Engineer: A tryptophan sits among tyrosines and a histidine at one end of our site on the von Hippel-Lindau disease tumor suppressor.

The target sequence is: MPREPPRLRSVNSREPSSVIFCNRTCRRVLPFWVNFEGHPTPYRMLLPGTGRRMSSYLGHFWLFRDANTGDGLLVNQTELFVPTLNENGQPVFANITLPVYTLKERCLQVVRCLVKPEDYRKLDIVRSLYDDLEDHPDIQKDLRRLSLEYLENQVNKD

The starting minibinder, 65 residues long, is: QQPPTSDDDDDDTNNLFFFSKDGKQLLPFKDLLAEFKKQNPGVSEKQAKKEAMELGMAYQAAQQQ

Backbone model:
């Protein structure tokens, strides 16, 4: 019997949560809401050094990407943001920062900014790096990984 | 079911903030815009938003060194 893998999705909009997305990076940041069907839905881009108030809900999932490159970013030191209850009328902060990329990952990012994809294989580099360059950041792939990790953690905490 | 929203979706500046030098205080764009318009009456809304945005971004750039 085929089964669809479990998928993170935002559930019910019953308890509101006021949040502030804070772009503490030098990147243009694109917030993604994981919708009720588990699909990433883009919201308004955040300029570097700016924040934006949003009305979200408990049990909703957000993640954040570089708007130009799709590079993964951290929110409150992790990869997913889940709004919590507002205490004392205060919004919940989603602090968006750069992860510590490996040297290899950072070099790939730089090369992708300087070289068009059709020209990658013209570079005089080891052949396995061509595949790595072509393996651009992919939010759907990352969300599938995060879904499995999140659900495993919930089972282990039971 | 309601998706997440920003108040006043047609005016994306209503919920916009800049950060203070220490990063712990929010400076609403609306306050910058209001002060600029007060000191520069007769400037169009579009131009005032452009100027206030540039001021906020320059402030942030100067503070992050």
């Amino acid at each position: 019997m085929p089964r669809e893998p479990p998928r993170l999705r935002s559930v019910n909009s019953r308890e509101p949560s006021s949040v502030i997305f804070c772009n503490r990076t030098c990147r243009r940041v694109l917030p993604f809401w994981v919708n009720f069907e588990g699909h990433p839905t883009p919201y308004r881009m955040l300029l570097p050094g700016t924040g934006r108030r949003m009305s979200s809900y408990l049990g909703h999932f957000w993640l954040f990407r570089d708007a130009n490159t799709g590079d993964g970013l951290l929110v409150n030191q992790t990869e997913l943001f889940v709004p919590t209850l507002n205490e004392n009328g205060q919004p919940v902060f989603a602090n968006i920062t750069l992860p510590v990329y490996t040297l290899k990952e950072r070099c790939l990012q730089v090369v992708r900014c300087l070289v068009k994809p059709e020209d990658y294989r013209k570079l005089d580099i080891v052949r396995s790096l061509y595949d790595d360059l072509e393996d651009h950041p992919d939010i759907q792939k990352d969300l599938r990984r995060l879904s499995l990790e999140y659900l495993e953690n919930q089972v282990n905490k039971d | 079911q309601q998706p997440p929203t920003s108040d006043d979706d047609d005016d994306d500046t209503n919920n916009l903030f800049f950060f203070s030098k220490d990063g712990k205080q929010l400076l609403p764009f609306k306050d910058l815009l209001a002060e600029f318009k007060k000191q520069n009456p007769g400037v169009s809304e579009k131009q005032a938003k452009k100027e206030a945005m540039e001021l906020g971004m320059a402030y942030q750039a100067a503070q992050q060194q």

How are substitutions in the binder judged?

Analyst: Each round is compared with the best design so far. All structures and binding effects come from a computer model's assessment of the interface, not from measurement.

Engineer: What do P4->D and S6->E do in the binder's opening loop?

Analyst: They are predicted to be neutral, and are not kept. P4 nestles among target W33, Y43, S56, H60 and W62. D4 gives that up for a backbone hydrogen bond to target S55, while E6 finds no stable partner. Binder Q2 and P3 pick up target W33 and Y43 respectively, which may compensate.

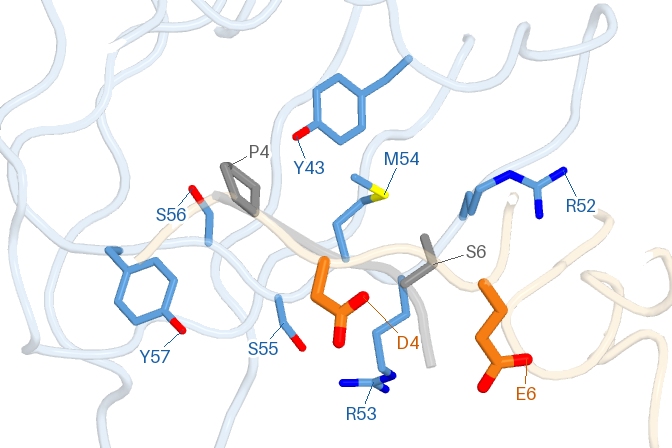
P4->D and S6->E near target Y43, S55 and S56, with old side chains gray, new ones orange and target residues blue. Only one of the repeated predictions is pictured each time, with dashes for its possible hydrogen bonds; the text counts only contacts that most of the models share.

Engineer: And Q2->I, with M57->L in the second helix?

Analyst: The pair is predicted to be tolerated, without gain. Like glutamine, I2 lies against target Y57 and bonds to target S13 through its backbone, which needs no polar side chain. L57 preserves the hydrophobic contact with target L47.

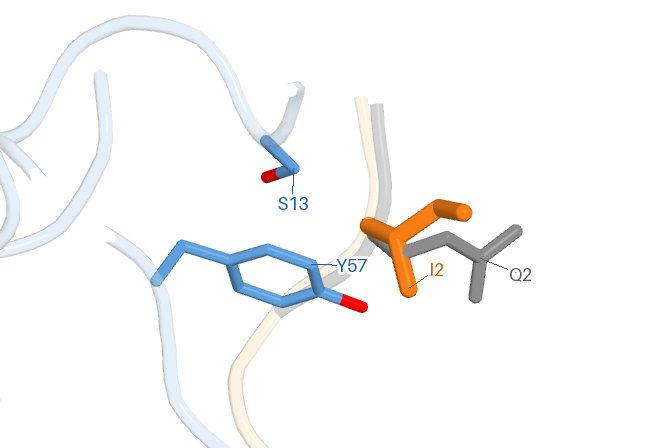
Q2->I beside target S13 and Y57.

Engineer: What about D12->N in the loop and F17->S in the first strand?

Analyst: That variant is a poorer predicted binder, with no reliable placement. D12 had formed a salt bridge with target R44, and F17 had rested on target G51, pairing backbones with it. Losing either the charge or the ring could be responsible.

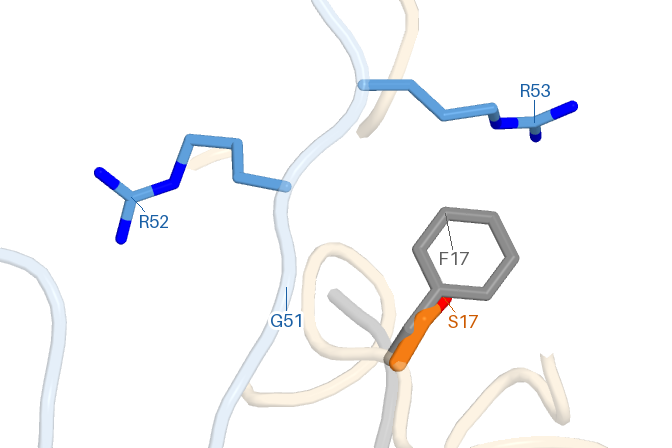
F17->S beside target G51, R52 and R53.

Engineer: Suppose Q2->V accompanies M57->L.

Analyst: It scores level with the starting design, which stays. Valine retains the contacts with target S13 and Y57, while leucine now only grazes target L47.

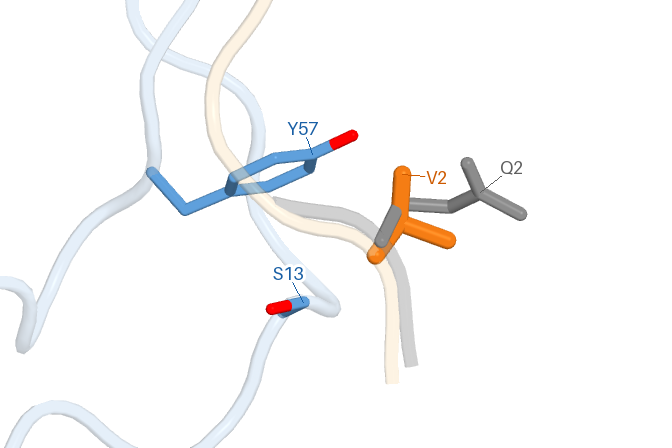
Q2->V beside target S13 and Y57.

Engineer: How does P3->Q fare alone?

Analyst: It is predicted to be harmless, but is not adopted. Glutamine leans on target W33 as proline does, so this loop contact apparently needs no ring.

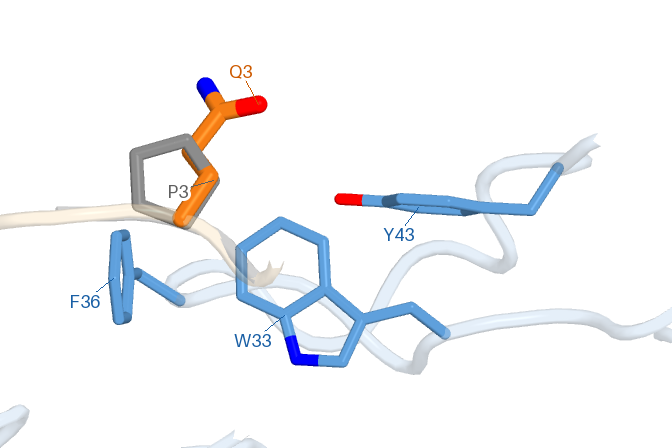
P3->Q near target W33, F36 and Y43.

Engineer: And F17->W?

Analyst: This substitution is predicted to be damaging. The model cannot place the variant with confidence, so new contacts are unknown. Perhaps the space over target G51 fits a single ring better than the bulkier indole.

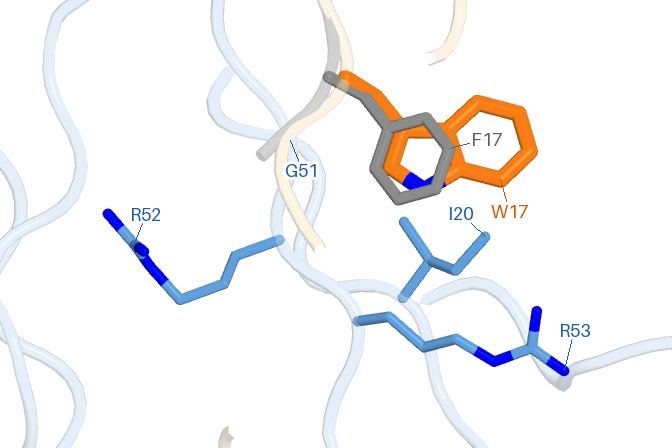
F17->W near target I20, G51 and R53.

Engineer: What comes of G56->H and M57->Q in the second helix?

Analyst: Together they are predicted to be beneficial, and both are carried forward. Local contacts do not explain it: neither G56 nor H56 has a consistent target partner, and Q57 meets target L47 as methionine did. Elsewhere, binder S6 reaches target Y43, F17 reaches target I20, and F19 pairs backbones with target G49, while D12 loses packing against target R44 but keeps the salt bridge. Neither substitution can be credited alone.

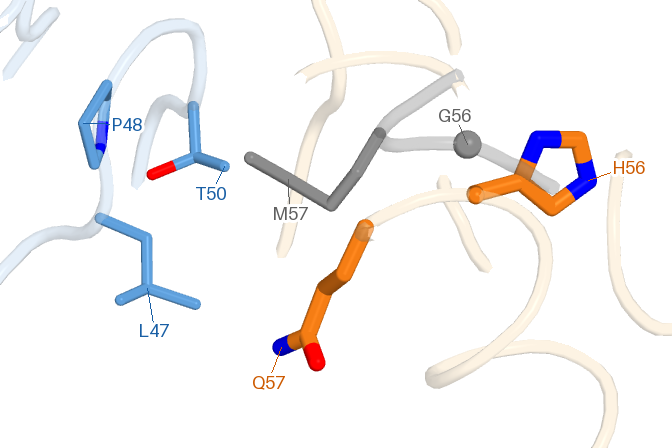
G56->H and M57->Q near target L47, P48 and T50.

Engineer: From that design, what do P4->L and D12->A give?

Analyst: They score below it, and the binding arrangement is uncertain. Proline had occupied the target's aromatic pocket, and aspartate had made salt bridges with target R44 and R52. Alanine cannot supply that charge, though a poor leucine fit may also contribute.

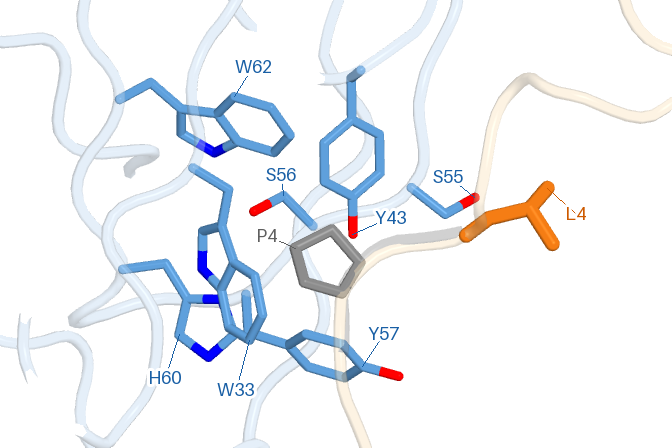
P4->L among target W33, Y43, H60 and W62.

Engineer: And D12->N with L16->F in the first strand?

Analyst: The combination is predicted to be strongly deleterious, leaving no trustworthy complex. Asparagine removes the charge facing the target arginines, and phenylalanine adds bulk where leucine only brushed target T50, G51 and R52. Every variant lacking D12 has fallen behind, suggesting that its charge matters, but each carries another substitution.

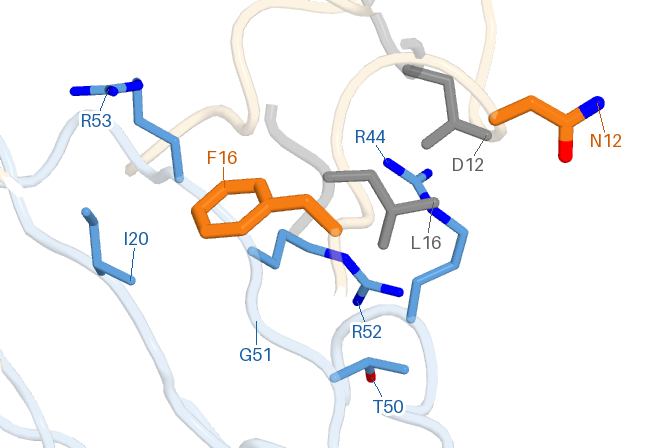
D12->N and L16->F near target R44, T50 and R52.

Engineer: What does F17->Y do?

Analyst: It is predicted to be neutral, so phenylalanine stays. Tyrosine preserves the contacts with target I20 and G51 and adds a hydrogen bond to target R53, while binder S6 loses target Y43.

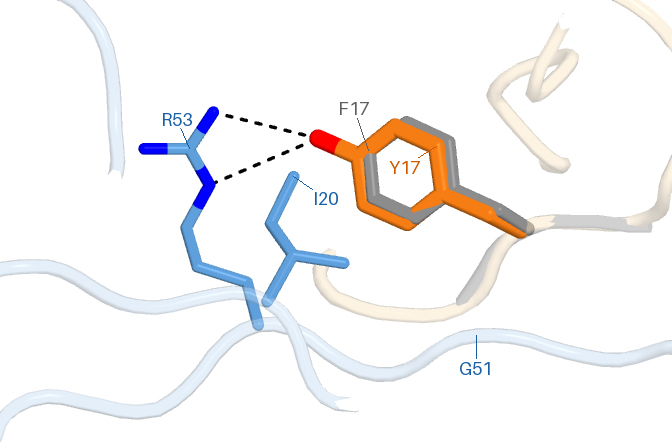
F17->Y beside target I20, G51 and R53.

Engineer: How about Q2->A, with L26->I in the second strand?

Analyst: That round scores far below the best design so far and yields no dependable pose. Q2 had a backbone bond to target S13, and L26 sat against target I20, C22 and F93. Since position 2 accepts other residues, isoleucine's different branching may disturb that hydrophobic patch, but alanine could also be at fault.

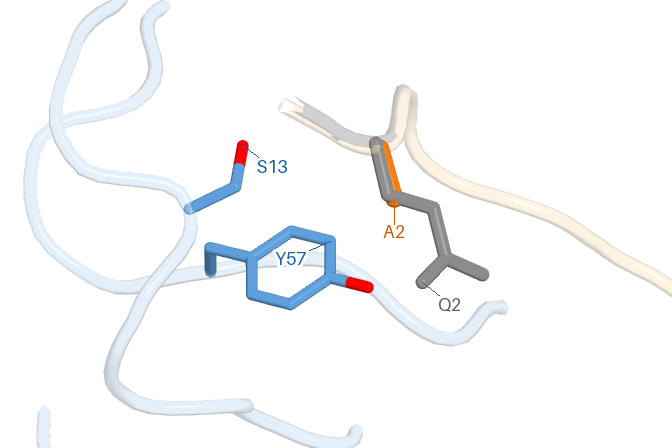
Q2->A beside target S13 and Y57.

Engineer: And F17->A?

Analyst: It is predicted to be very harmful, with the placement unresolved. Alanine could still pair backbones with target G51, but a methyl group can hardly cover that glycine and target I20. Taken with serine, tryptophan and tyrosine, this suggests a preference for a single aromatic ring.

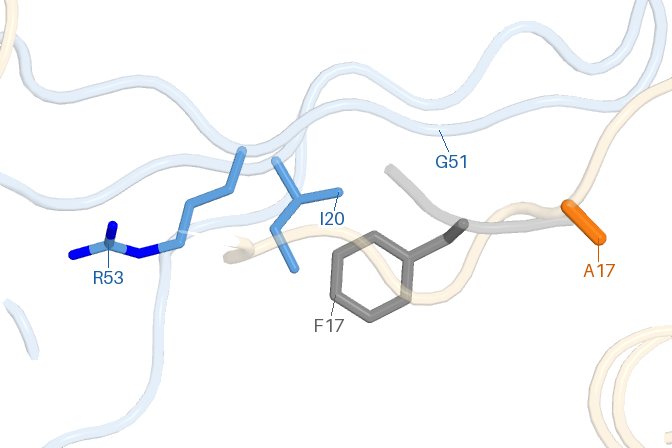
F17->A, laid onto the earlier design's pose, beside target I20, G51 and R53.

Engineer: What happens with Q60->W in the second helix?

Analyst: It is predicted to be highly advantageous, and is kept. Glutamine only skimmed target P48 and G49. Tryptophan lies against both and against target R24, and hydrogen bonds to the backbone of target T25. Its broad ring and NH donor seem well matched to this surface. Nearby, binder M53 gains target L47 and T50, and Q57 bonds to the backbone of target P48, although S6 loses target Y43, and F18 and F19 lose target T50.

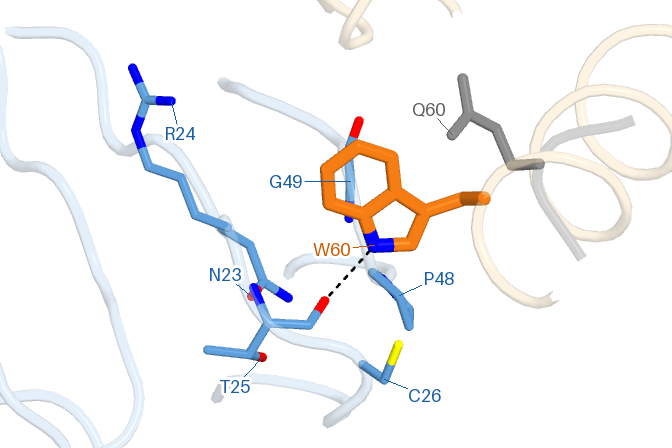
Q60->W among target R24, T25, P48 and G49.

Engineer: And then W60->M?

Analyst: That gives a much poorer predicted binder. Of tryptophan's partners, methionine retains only target G49, and binder M53 loses target T50. A flexible hydrophobic chain apparently cannot replace the ring and its hydrogen bond.

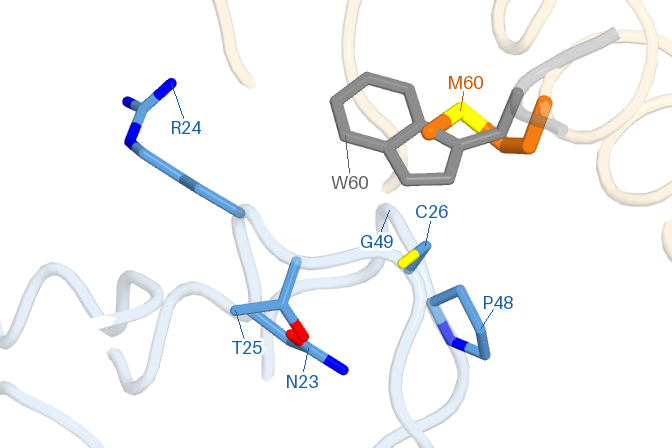
W60->M among target R24, T25, P48 and G49.

Engineer: What of S6->E in the loop, with Q64->M near the helix's end?

Analyst: They are predicted to be tolerated, but are not retained. S6 touched target M54 and bonded to the backbone of target R53. E6 contacts target Y43, R44 and M54, forming a salt bridge with R44 and a hydrogen bond to its backbone. M64 meets target C26 as glutamine did. The added contacts bring no evident net gain.

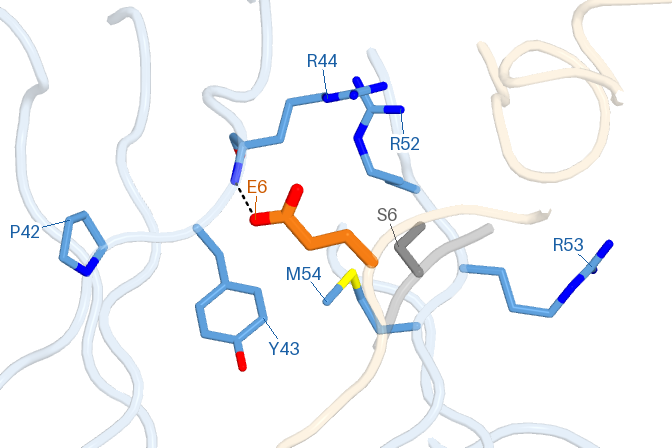
S6->E near target Y43, R44, R53 and M54.

Engineer: And Q2->E with F19->Q in the first strand?

Analyst: This pair scores far below the best design so far. E2 keeps its bond to target S13 but trades a hydrogen bond with target Y57 for packing. Q19 holds on to target R24 and G49 and adds hydrogen bonds to R24 and the backbone of target N23, yet loses target C22. Binder M53 also loses target T50. Polar bonds may not repay the lost aromatic packing, though the new charge at position 2 could share the blame.

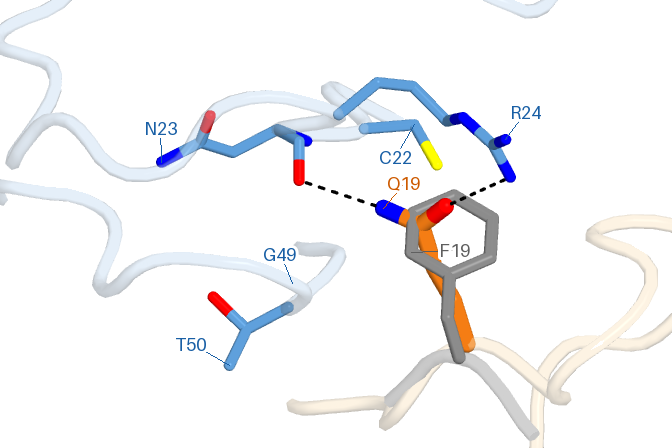
F19->Q near target C22, N23, R24 and G49.

Engineer: Which design is best overall?

Analyst: The one carrying G56->H, M57->Q and Q60->W, a far better predicted binder than the start, with a confidently modelled interface.

Its sequence is: QQPPTSDDDDDDTNNLFFFSKDGKQLLPFKDLLAEFKKQNPGVSEKQAKKEAMELHQAYWAAQQQ

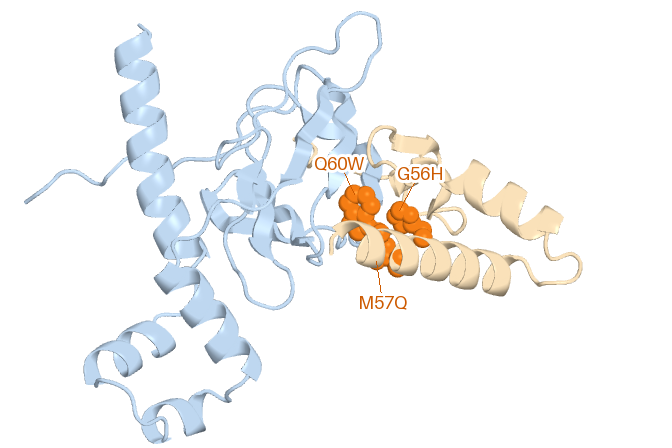
The whole final complex, with the target pale blue, the binder pale orange and side chains that differ from the start as orange spheres.

Engineer: So what does this target want from a binder?

Analyst: The predictions most clearly favor tryptophan at binder position 60, against target R24, P48 and G49, and phenylalanine or tyrosine at 17, on a strand paired with target G51. Less certainly, because the evidence comes from paired substitutions, they favor aspartate at 12 facing target R44, phenylalanine at 19 and leucine at 26. H56 and Q57 are favored as a pair.

The binder's opening residues cover the target's aromatic pocket but accept several changes. The predictions argue against small residues or tryptophan at 17, against methionine at 60, and against assuming that an extra hydrogen bond or salt bridge makes a better design.